Interviewer: The target is holo-[acyl-carrier-protein] synthase from Veillonella.

Target sequence: MKLGIDIIEIERIQKAIERNNAFIERVYTPTEVSYCKGKGKHQYESFAGLYAAKEAFLKALGTGMRYGSWQEIQIDHDELGAPYITISGVFKNIFEQAGYSDVQVSISHCQNIAMAQVILSK

Starting antibody Fv, numbered sequentially along each chain: VH: EVQLVQSGAEVKKPGESLKISCKGSGYTDTNFVIGWVRQMPGKGLEWMGIILTAMNAIRYSPSFQGQVTISADKSITTAYLQWSSLKASDTAMYYCARISVKNLKYGFDLWGQGTLVTVSS VL: DIVMTQTPLSSPVTLGQPASISCRSSQSLLTAIDDNFLSWLQQRPGQPPRLLIYEASNRDSGVPDRFSGSGAGTDFTLKISRVEAEDVGVYYCMQTRMTPYTFGGGTKVEIK

A model of the two together, with the target as the first chain:
């Protein structure tokens, strides 16, 4: 079992998004963008939550970003609104080669920050 | 004034248990991010682990995994570092430190005064 | 683990003269939002560490402007423009980009 955690200030993500569209296209999938923008006034906390979840995943996996891309780590939501991770590309190969079979994620917000925890299990 | 106040110095024998504390004061948020840092006599700083109380999430340094327990009580804004069985090699200064998330700081911007733990037979 | 390498190990400095401390990380500390998760700490004799610089270049509140940080990615520098007697102590760089968080080995600044 490997645990990764991350925190990020929501305003930093908002500023990165407002600064240029290249950040959104580099980090988020189209599905994630649609989900976050659908939150209206809460969209930036959702963007920040997804960013924190992707960082927590990479910390748990232990590889950093140098092998794959952010979009290979997609945060989806089930019918009850609970987040889960869909992994593709290089990170999926690393995940499976390390012998992991499951990934769990939780996302929380407190004041102006987003937090995420990822657990990898075999 | 925002402060981290640690419990007092401890003199212990090998095999004894110990729980030291780090209490935050001067802020009202019960969710906090506290790291623990060891400094052995005459040596540099070593990160031991971190706790995020909002998620009840704890991450240990590999060197300290299984050697200590980090915990917190959100109701009194206090973090703890605990040993079940002390060793002479645990003799060190132990600091708690906060990661500030409110002023766009991602460093340990507030440090406790330290707790000296001496373990000798 | 990200290894943090600090040089020099000791920096004896004439009072009023500048000091410069280098820190290198084995991996980039830069995030997707262009922040560098590198801090500089000061530890005066007998005292706990104190934050001087966060995110590579930002002075913490109450830190004199003779302290400055620069650099990005893997190479970082702390400068003291005019060393004063109260600046004696050990200076550490620290990365918080990835767990385990890691420190440089420290640089002792002293008056010669």
């Amino acid at each position: 079992m490997k645990l990764g955690i991350d925190i990020i200030e929501i305003e930093r993500i908002q500023k990165a998004i407002e600064r240029n569209n290249a950040f959104i296209e580099r980090v988020y999938t189209p599905t994630e963008v649609s989900y976050c923008k659908g939150k209206g006034k809460h969209q930036y906390e959702s963007f920040a939550g997804l960013y924190a979840a992707k960082e927590a995943f990479l910390k748990a996996l232990g590889t950093g970003m140098r092998y794959g891309s952010w979009q290979e780590i997609q945060i989806d939501h089930d019918e009850l609104g609970a987040p889960y991770i869909t992994i593709s590309g290089v990170f999926k190969n690393i995940f499976e080669q390390a012998g992991y079979s499951d990934v769990q994620v939780s996302i929380s917000h407190c004041q102006n920050i987003a937090m995420a925890q990822v657990i990898l299990s075999k | 004034e925002v402060q981290l106040v640690q419990s007092g110095a401890e003199v212990k024998k090998p095999g004894e248990s110990l729980k030291i504390s780090c209490k935050g004061s001067g802020y009202t948020d019960t969710n906090f991010v506290i790291g623990w840092v060891r400094q052995m006599p005459g040596k540099g700083l070593e990160w031991m682990g971190i706790i995020l109380t909002a998620m009840n999430a704890i991450r240990y340094s590999p060197s300290f995994q299984g050697q200590v327990t980090i915990s917190a009580d959100k109701s009194i804004t206090t973090a703890y570092l605990q040993w079940s069985s002390l060793k002479a090699s645990d003799t060190a200064m132990y600091y708690c430190a906060r990661i500030s998330v409110k002023n766009l700081k991602y460093g340990f911007d507030l440090w406790g005064q330290g707790t000296l733990v001496t373990v000798s037979s | 683990d990200i290894v943090m390498t600090q040089t020099p190990l000791s920096s004896p400095v004439t009072l009023g003269q500048p000091a410069s401390i280098s820190c290198r990380s084995s991996q980039s500390l830069l995030t997707a939002i262009d922040d560098n998760f590198l801090s500089w700490l000061q530890q005066r004799p007998g005292q706990p560490p104190r934050l001087l610089i966060y995110e590579a270049s930002n002075r913490d509140s109450g830190v004199p402007d003779r302290f400055s940080g620069s650099g990005a990615g893997t190479d970082f520098t702390l400068k003291i423009s005019r060393v004063e007697a109260e600046d004696v102590g050990v200076y550490y760089c620290m990365q918080t980009r990835m767990t385990p968080y890691t420190f440089g080995g420290g640089t002792k600044v002293e008056i010669k």

All structures and binding effects here are model predictions, and experiments might show otherwise.

Would heavy V101L be preferred over the starting design for engaging the target?

Designer: Yes, it is predicted to bind far better, and it becomes the parent sequence. The start has no reliable bound structure for comparison. In CDR-H3, the leucine only brushes target I7, Q111 and I113. A longer hydrophobic side chain may help seat the loop, but such light contacts hardly explain so large a gain.

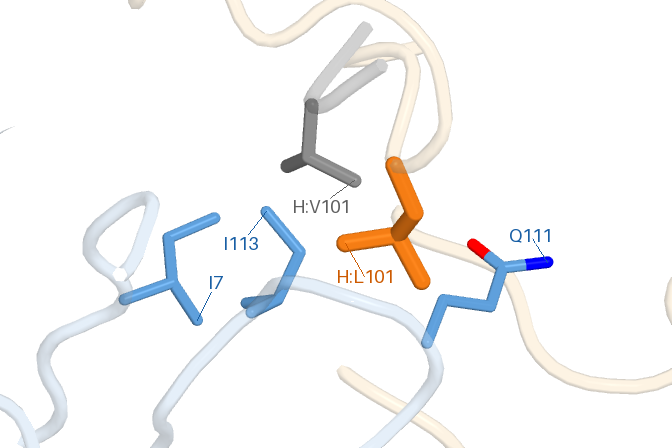
Heavy V101L beside target I7, Q111 and I113, with the old side chain gray, the new one orange and target residues blue. The close-ups each come from a single predicted structure, whose polar contacts are dashed; the text follows the consensus of the predictions, so the two can differ.

Interviewer: Characterise the effect of light T31N on binding.

Designer: Favourable: predicted binding improves, and the replacement is kept. This CDR-L1 threonine grazes target Y51 and E55, and asparagine also grazes I8. Nearby, the light A32 backbone gains a hydrogen bond to target Y51, and light I33 settles against target I13. Better loop placement may outweigh the apparent costs: heavy Y106 loses its hydrogen bond to the target I7 backbone and its packing against I8, while light R97 approaches the similarly charged target K59.

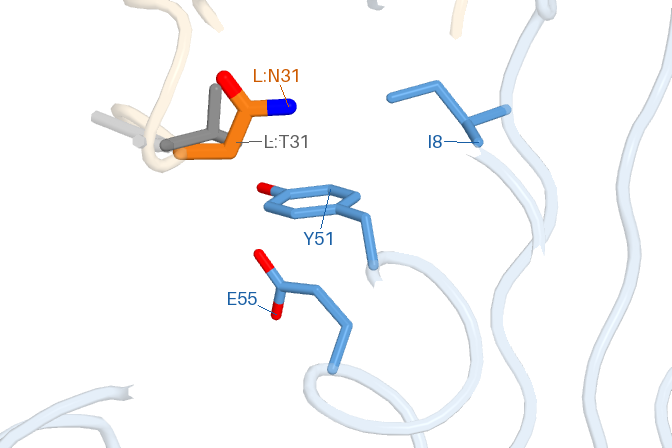
Light T31N beside target I8, Y51 and E55.

Interviewer: Is light N31L beneficial, detrimental or neutral?

Designer: Strongly detrimental in the prediction, so asparagine stays. It lies at the edge of target I8, Y51 and E55, whereas the leucine mutant cannot be placed with confidence. I infer that a branched hydrocarbon suits this partly polar spot poorly.

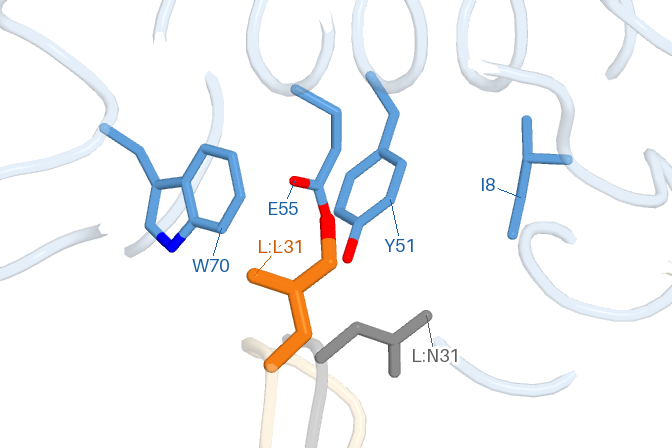
Light N31L beside target I8, Y51, E55 and W70.

Interviewer: With light N58K, is binding increased, decreased or unchanged?

Designer: Essentially unchanged, as modelled, and the parent sequence stands. This CDR-L2 asparagine has no lasting contact with the target. Lysine brings a positive charge near target R12, but its flexibility may keep any repulsion small.

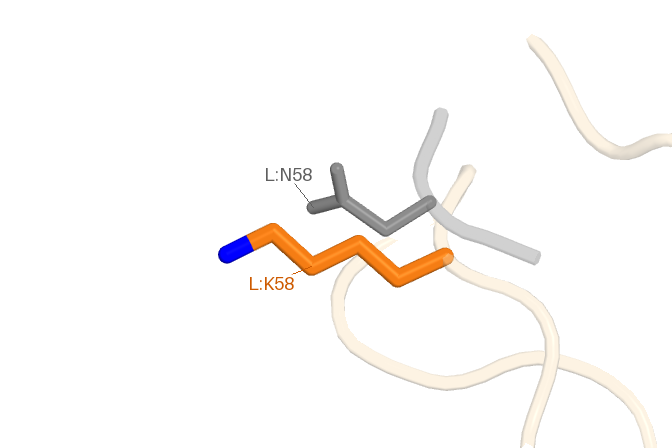
Light N58K, with no target residue close enough to draw.

Interviewer: How does heavy A57S affect the thermodynamic favourability of binding?

Designer: It is predicted to stay about level, so alanine remains. In CDR-H2, alanine rests against target I5. Serine instead hydrogen-bonds to target Q117, while heavy L52 gains contact with target I7. That looks like an even trade.

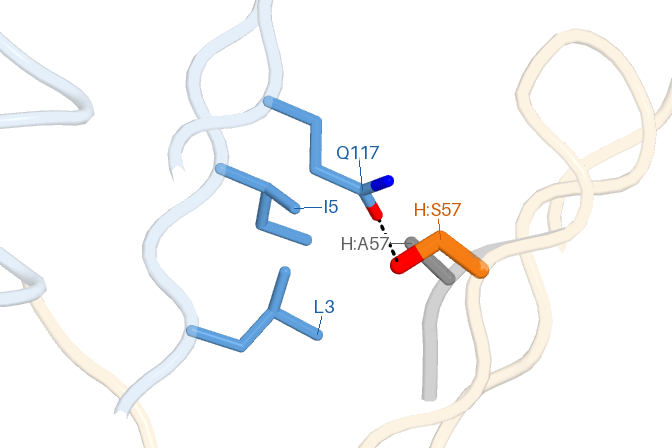
Heavy A57S beside target L3, I5 and Q117.

Interviewer: Does the binder attach better after heavy A57H?

Designer: No, it is expected to attach far less well, and the mutant is dropped. Histidine keeps alanine's contact with target I5, adds L3 and hydrogen-bonds to Q117, while heavy L52 gains target I5 and I7. However, the heavy L104 backbone loses its hydrogen bonds to target E9 and R12, and heavy Y106 leaves that arginine. Since serine is tolerated, the bulky ring may be shifting the whole binder unfavourably despite its local gains.

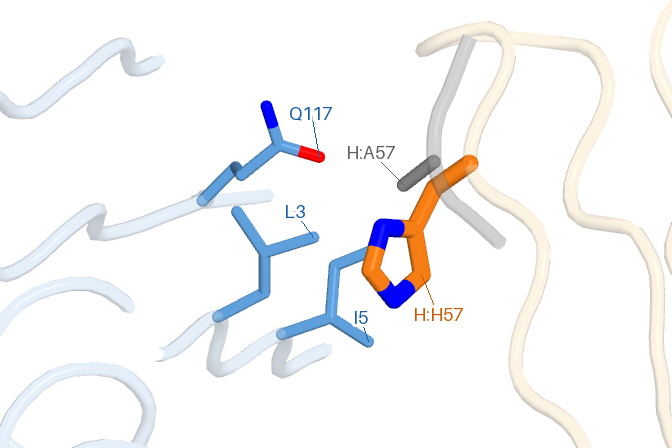
Heavy A57H beside target L3, I5 and Q117.

Interviewer: Would heavy Y106Q be preferred over the parent sequence?

Designer: No, the parent sequence is predicted to bind better and is retained. This CDR-H3 tyrosine lies against target R12, whereas glutamine finds no stable partner. The hydrogen bond from the heavy L104 backbone to target R12 also disappears. The aromatic ring probably offers a broad packing surface that glutamine lacks.

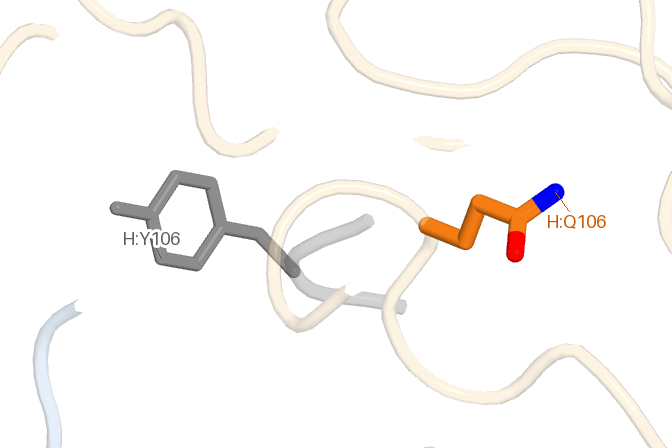
Heavy Y106Q, with the old binder laid onto the new pose and no target residue close enough to draw.

Interviewer: How would you characterise heavy L52V?

Designer: Neutral: computed binding is about the same, and leucine stays. It packs against target M115 from CDR-H2, while the shorter valine merely skims target I7. That methionine contact appears dispensable, perhaps because other residues in the loop also cover it.

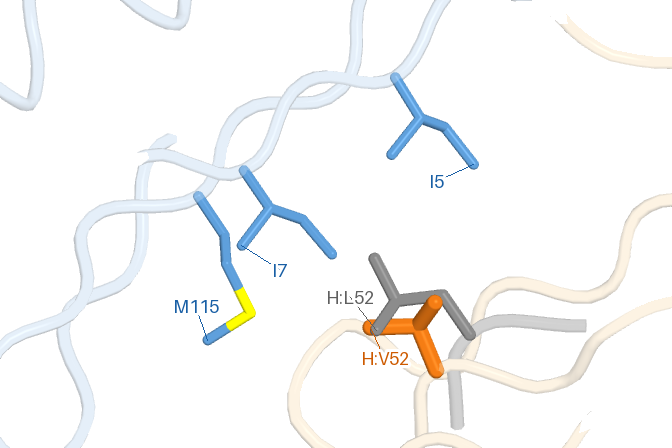
Heavy L52V beside target I5, I7 and M115.

Interviewer: Choose a label for light D35I: beneficial, detrimental or neutral.

Designer: Beneficial, according to the prediction, and this mutant becomes the parent sequence. The CDR-L1 aspartate packs against target R12 and forms a salt bridge with it, while isoleucine keeps only the packing. Heavy Y106 moves from target R12 to I8 and hydrogen-bonds to the target E9 backbone. Heavy L52 gains target I7, although the heavy L104 backbone loses its bonds to target E9 and R12. The salt bridge may not repay the cost of stripping water from aspartate, or the rearranged CDR-H3 may simply fit better.

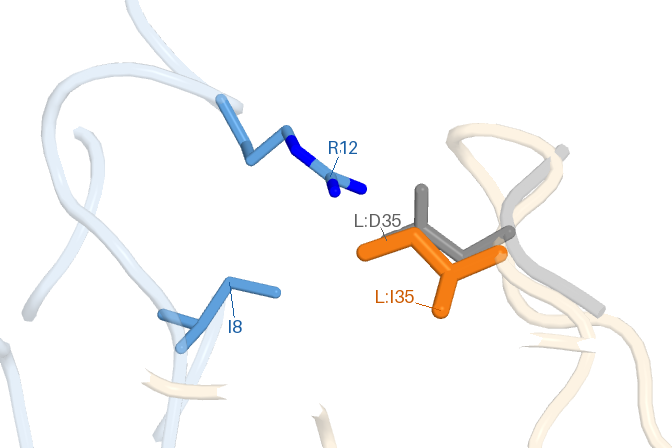
Light D35I beside target I8 and R12.

Interviewer: Classify binding after heavy A54M as increased, decreased or unchanged.

Designer: About unchanged in the model, so the replacement is not kept. This CDR-H2 alanine already touches target M115, and methionine extends to target C110 as well. There seems to be room for a longer side chain, but little reward.

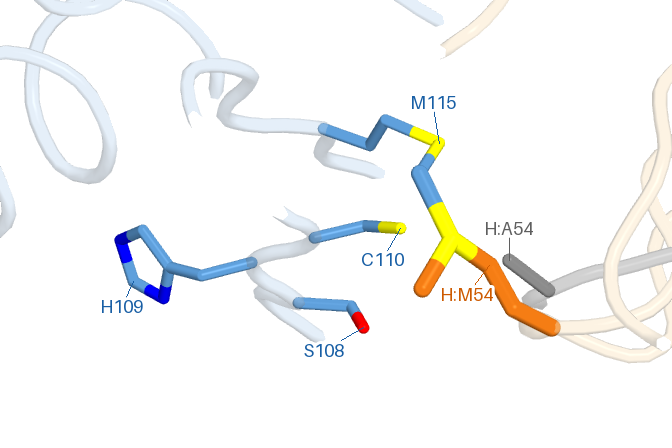
Heavy A54M beside target S108, H109, C110 and M115.

Interviewer: What does light R97Y do to the favourability of binding?

Designer: It is predicted to be largely unaffected, and arginine remains. Tyrosine at this CDR-L3 position gives up the salt bridge to target E55, but removes the like charge near target K59, packs against that lysine and keeps the backbone hydrogen bond to it. Heavy R59 also loses its bond to the target L3 backbone, and light I33 leaves target A16. The gains and losses plausibly cancel.

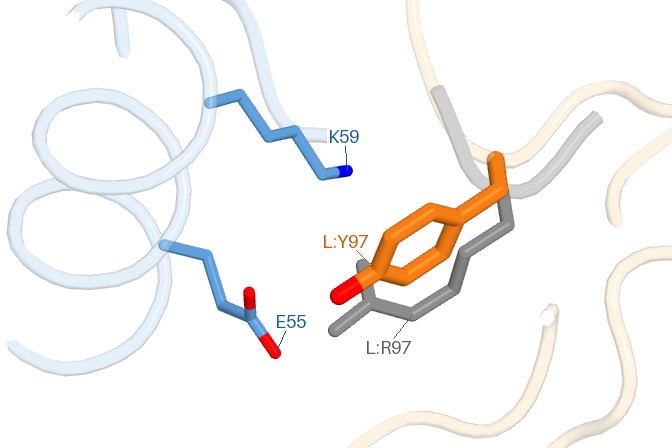
Light R97Y beside target E55 and K59.

Interviewer: Does heavy R59W make the binder attach better?

Designer: No, it is expected to attach about as before, so the parent sequence holds. The CDR-H2 arginine lies against target L3 and I5 and hydrogen-bonds to the L3 backbone. Tryptophan keeps only the L3 packing. New contacts of heavy L101 with target I7 and light M98 with target G62 may compensate.

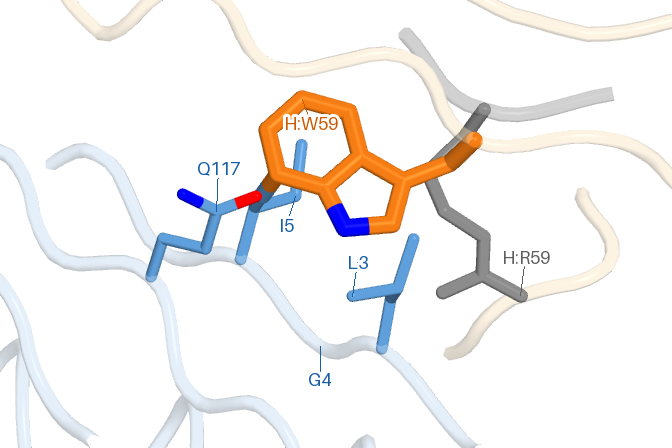
Heavy R59W beside target L3, G4, I5 and Q117.

Interviewer: Would heavy L104K be preferred for engaging the target?

Designer: No, the parent sequence binds far better in the prediction and stays. This CDR-H3 leucine nestles against target I7, I8, E9 and I113, and lysine keeps all but I8. Although target E9 offers an opposite charge, no salt bridge appears. Burying a charge among isoleucines is the likely penalty.

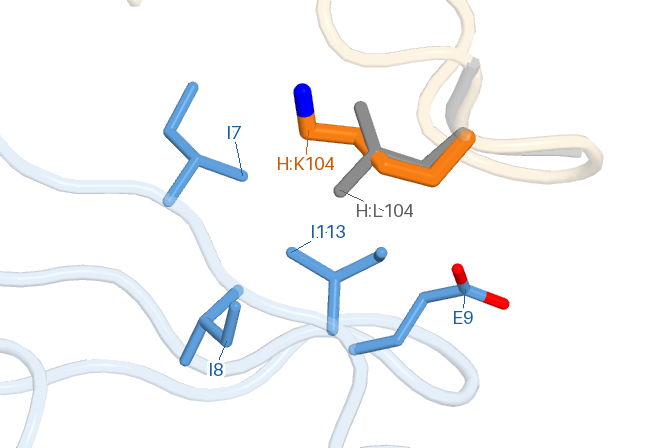
Heavy L104K beside target I7, I8, E9 and I113.

Interviewer: Characterise the effect of light N31T.

Designer: Unfavourable: predicted binding suffers, so asparagine is retained. Threonine still grazes target Y51 and E55 but no longer I8. The light A32 backbone loses its hydrogen bond to target Y51, heavy Y106 loses one to target E9, and heavy L52 leaves target I7, while light M98 gains target G62. The Y51 bond comes and goes with asparagine in both comparisons, suggesting that this residue helps position CDR-L1.

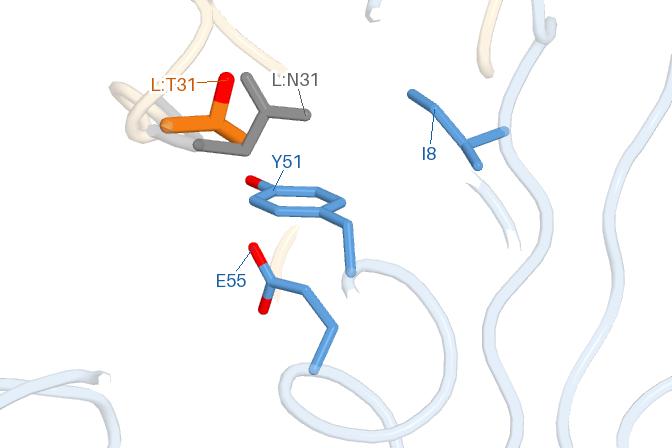
Light N31T beside target I8, Y51 and E55.

Interviewer: Which design comes out best overall?

Designer: Heavy V101L + light T31N + light D35I, which is predicted to bind far better than the start, with a confidently modelled interface.

Its sequence: VH: EVQLVQSGAEVKKPGESLKISCKGSGYTDTNFVIGWVRQMPGKGLEWMGIILTAMNAIRYSPSFQGQVTISADKSITTAYLQWSSLKASDTAMYYCARISLKNLKYGFDLWGQGTLVTVSS VL: DIVMTQTPLSSPVTLGQPASISCRSSQSLLNAIDINFLSWLQQRPGQPPRLLIYEASNRDSGVPDRFSGSGAGTDFTLKISRVEAEDVGVYYCMQTRMTPYTFGGGTKVEIK

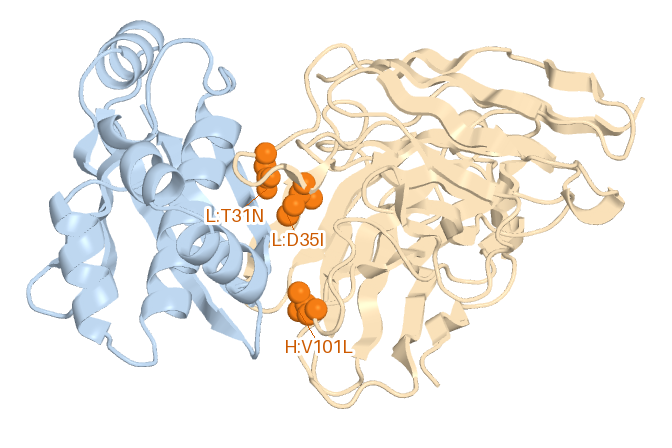
The whole final complex, with the target pale blue, the binder pale orange and side chains that differ from the start as orange spheres.

Interviewer: What does this target want from a binder?

Designer: The predictions favour hydrophobic cover over its strands, edged with hydrogen bonds. Heavy L104 covers target I7 to E9 and I113, while heavy Y106 packs against target I8 and bonds to E9. Heavy L52, A54, M55, A57 and R59 spread over the neighbouring strand surface, including target L3, I5 and M115. Leucine is favoured over valine at heavy 101, despite little direct contact.

On the helical side, light I33 meets target R12, I13, A16 and F23, and the light A32 backbone bonds to target R26 and Y51, apparently helped by asparagine at light 31. Against target R12, isoleucine is favoured over aspartate at light 35, while light E55 supplies a salt bridge. Light R97 pairs with target E55, and light M98 rests on target K59.

The predictions argue against lysine at heavy 104, glutamine at heavy 106, a bulky histidine at heavy 57, and leucine or threonine at light 31. Heavy 52, 54 and 59 and light 58 and 97 each tolerate the replacement tried, without a predicted gain.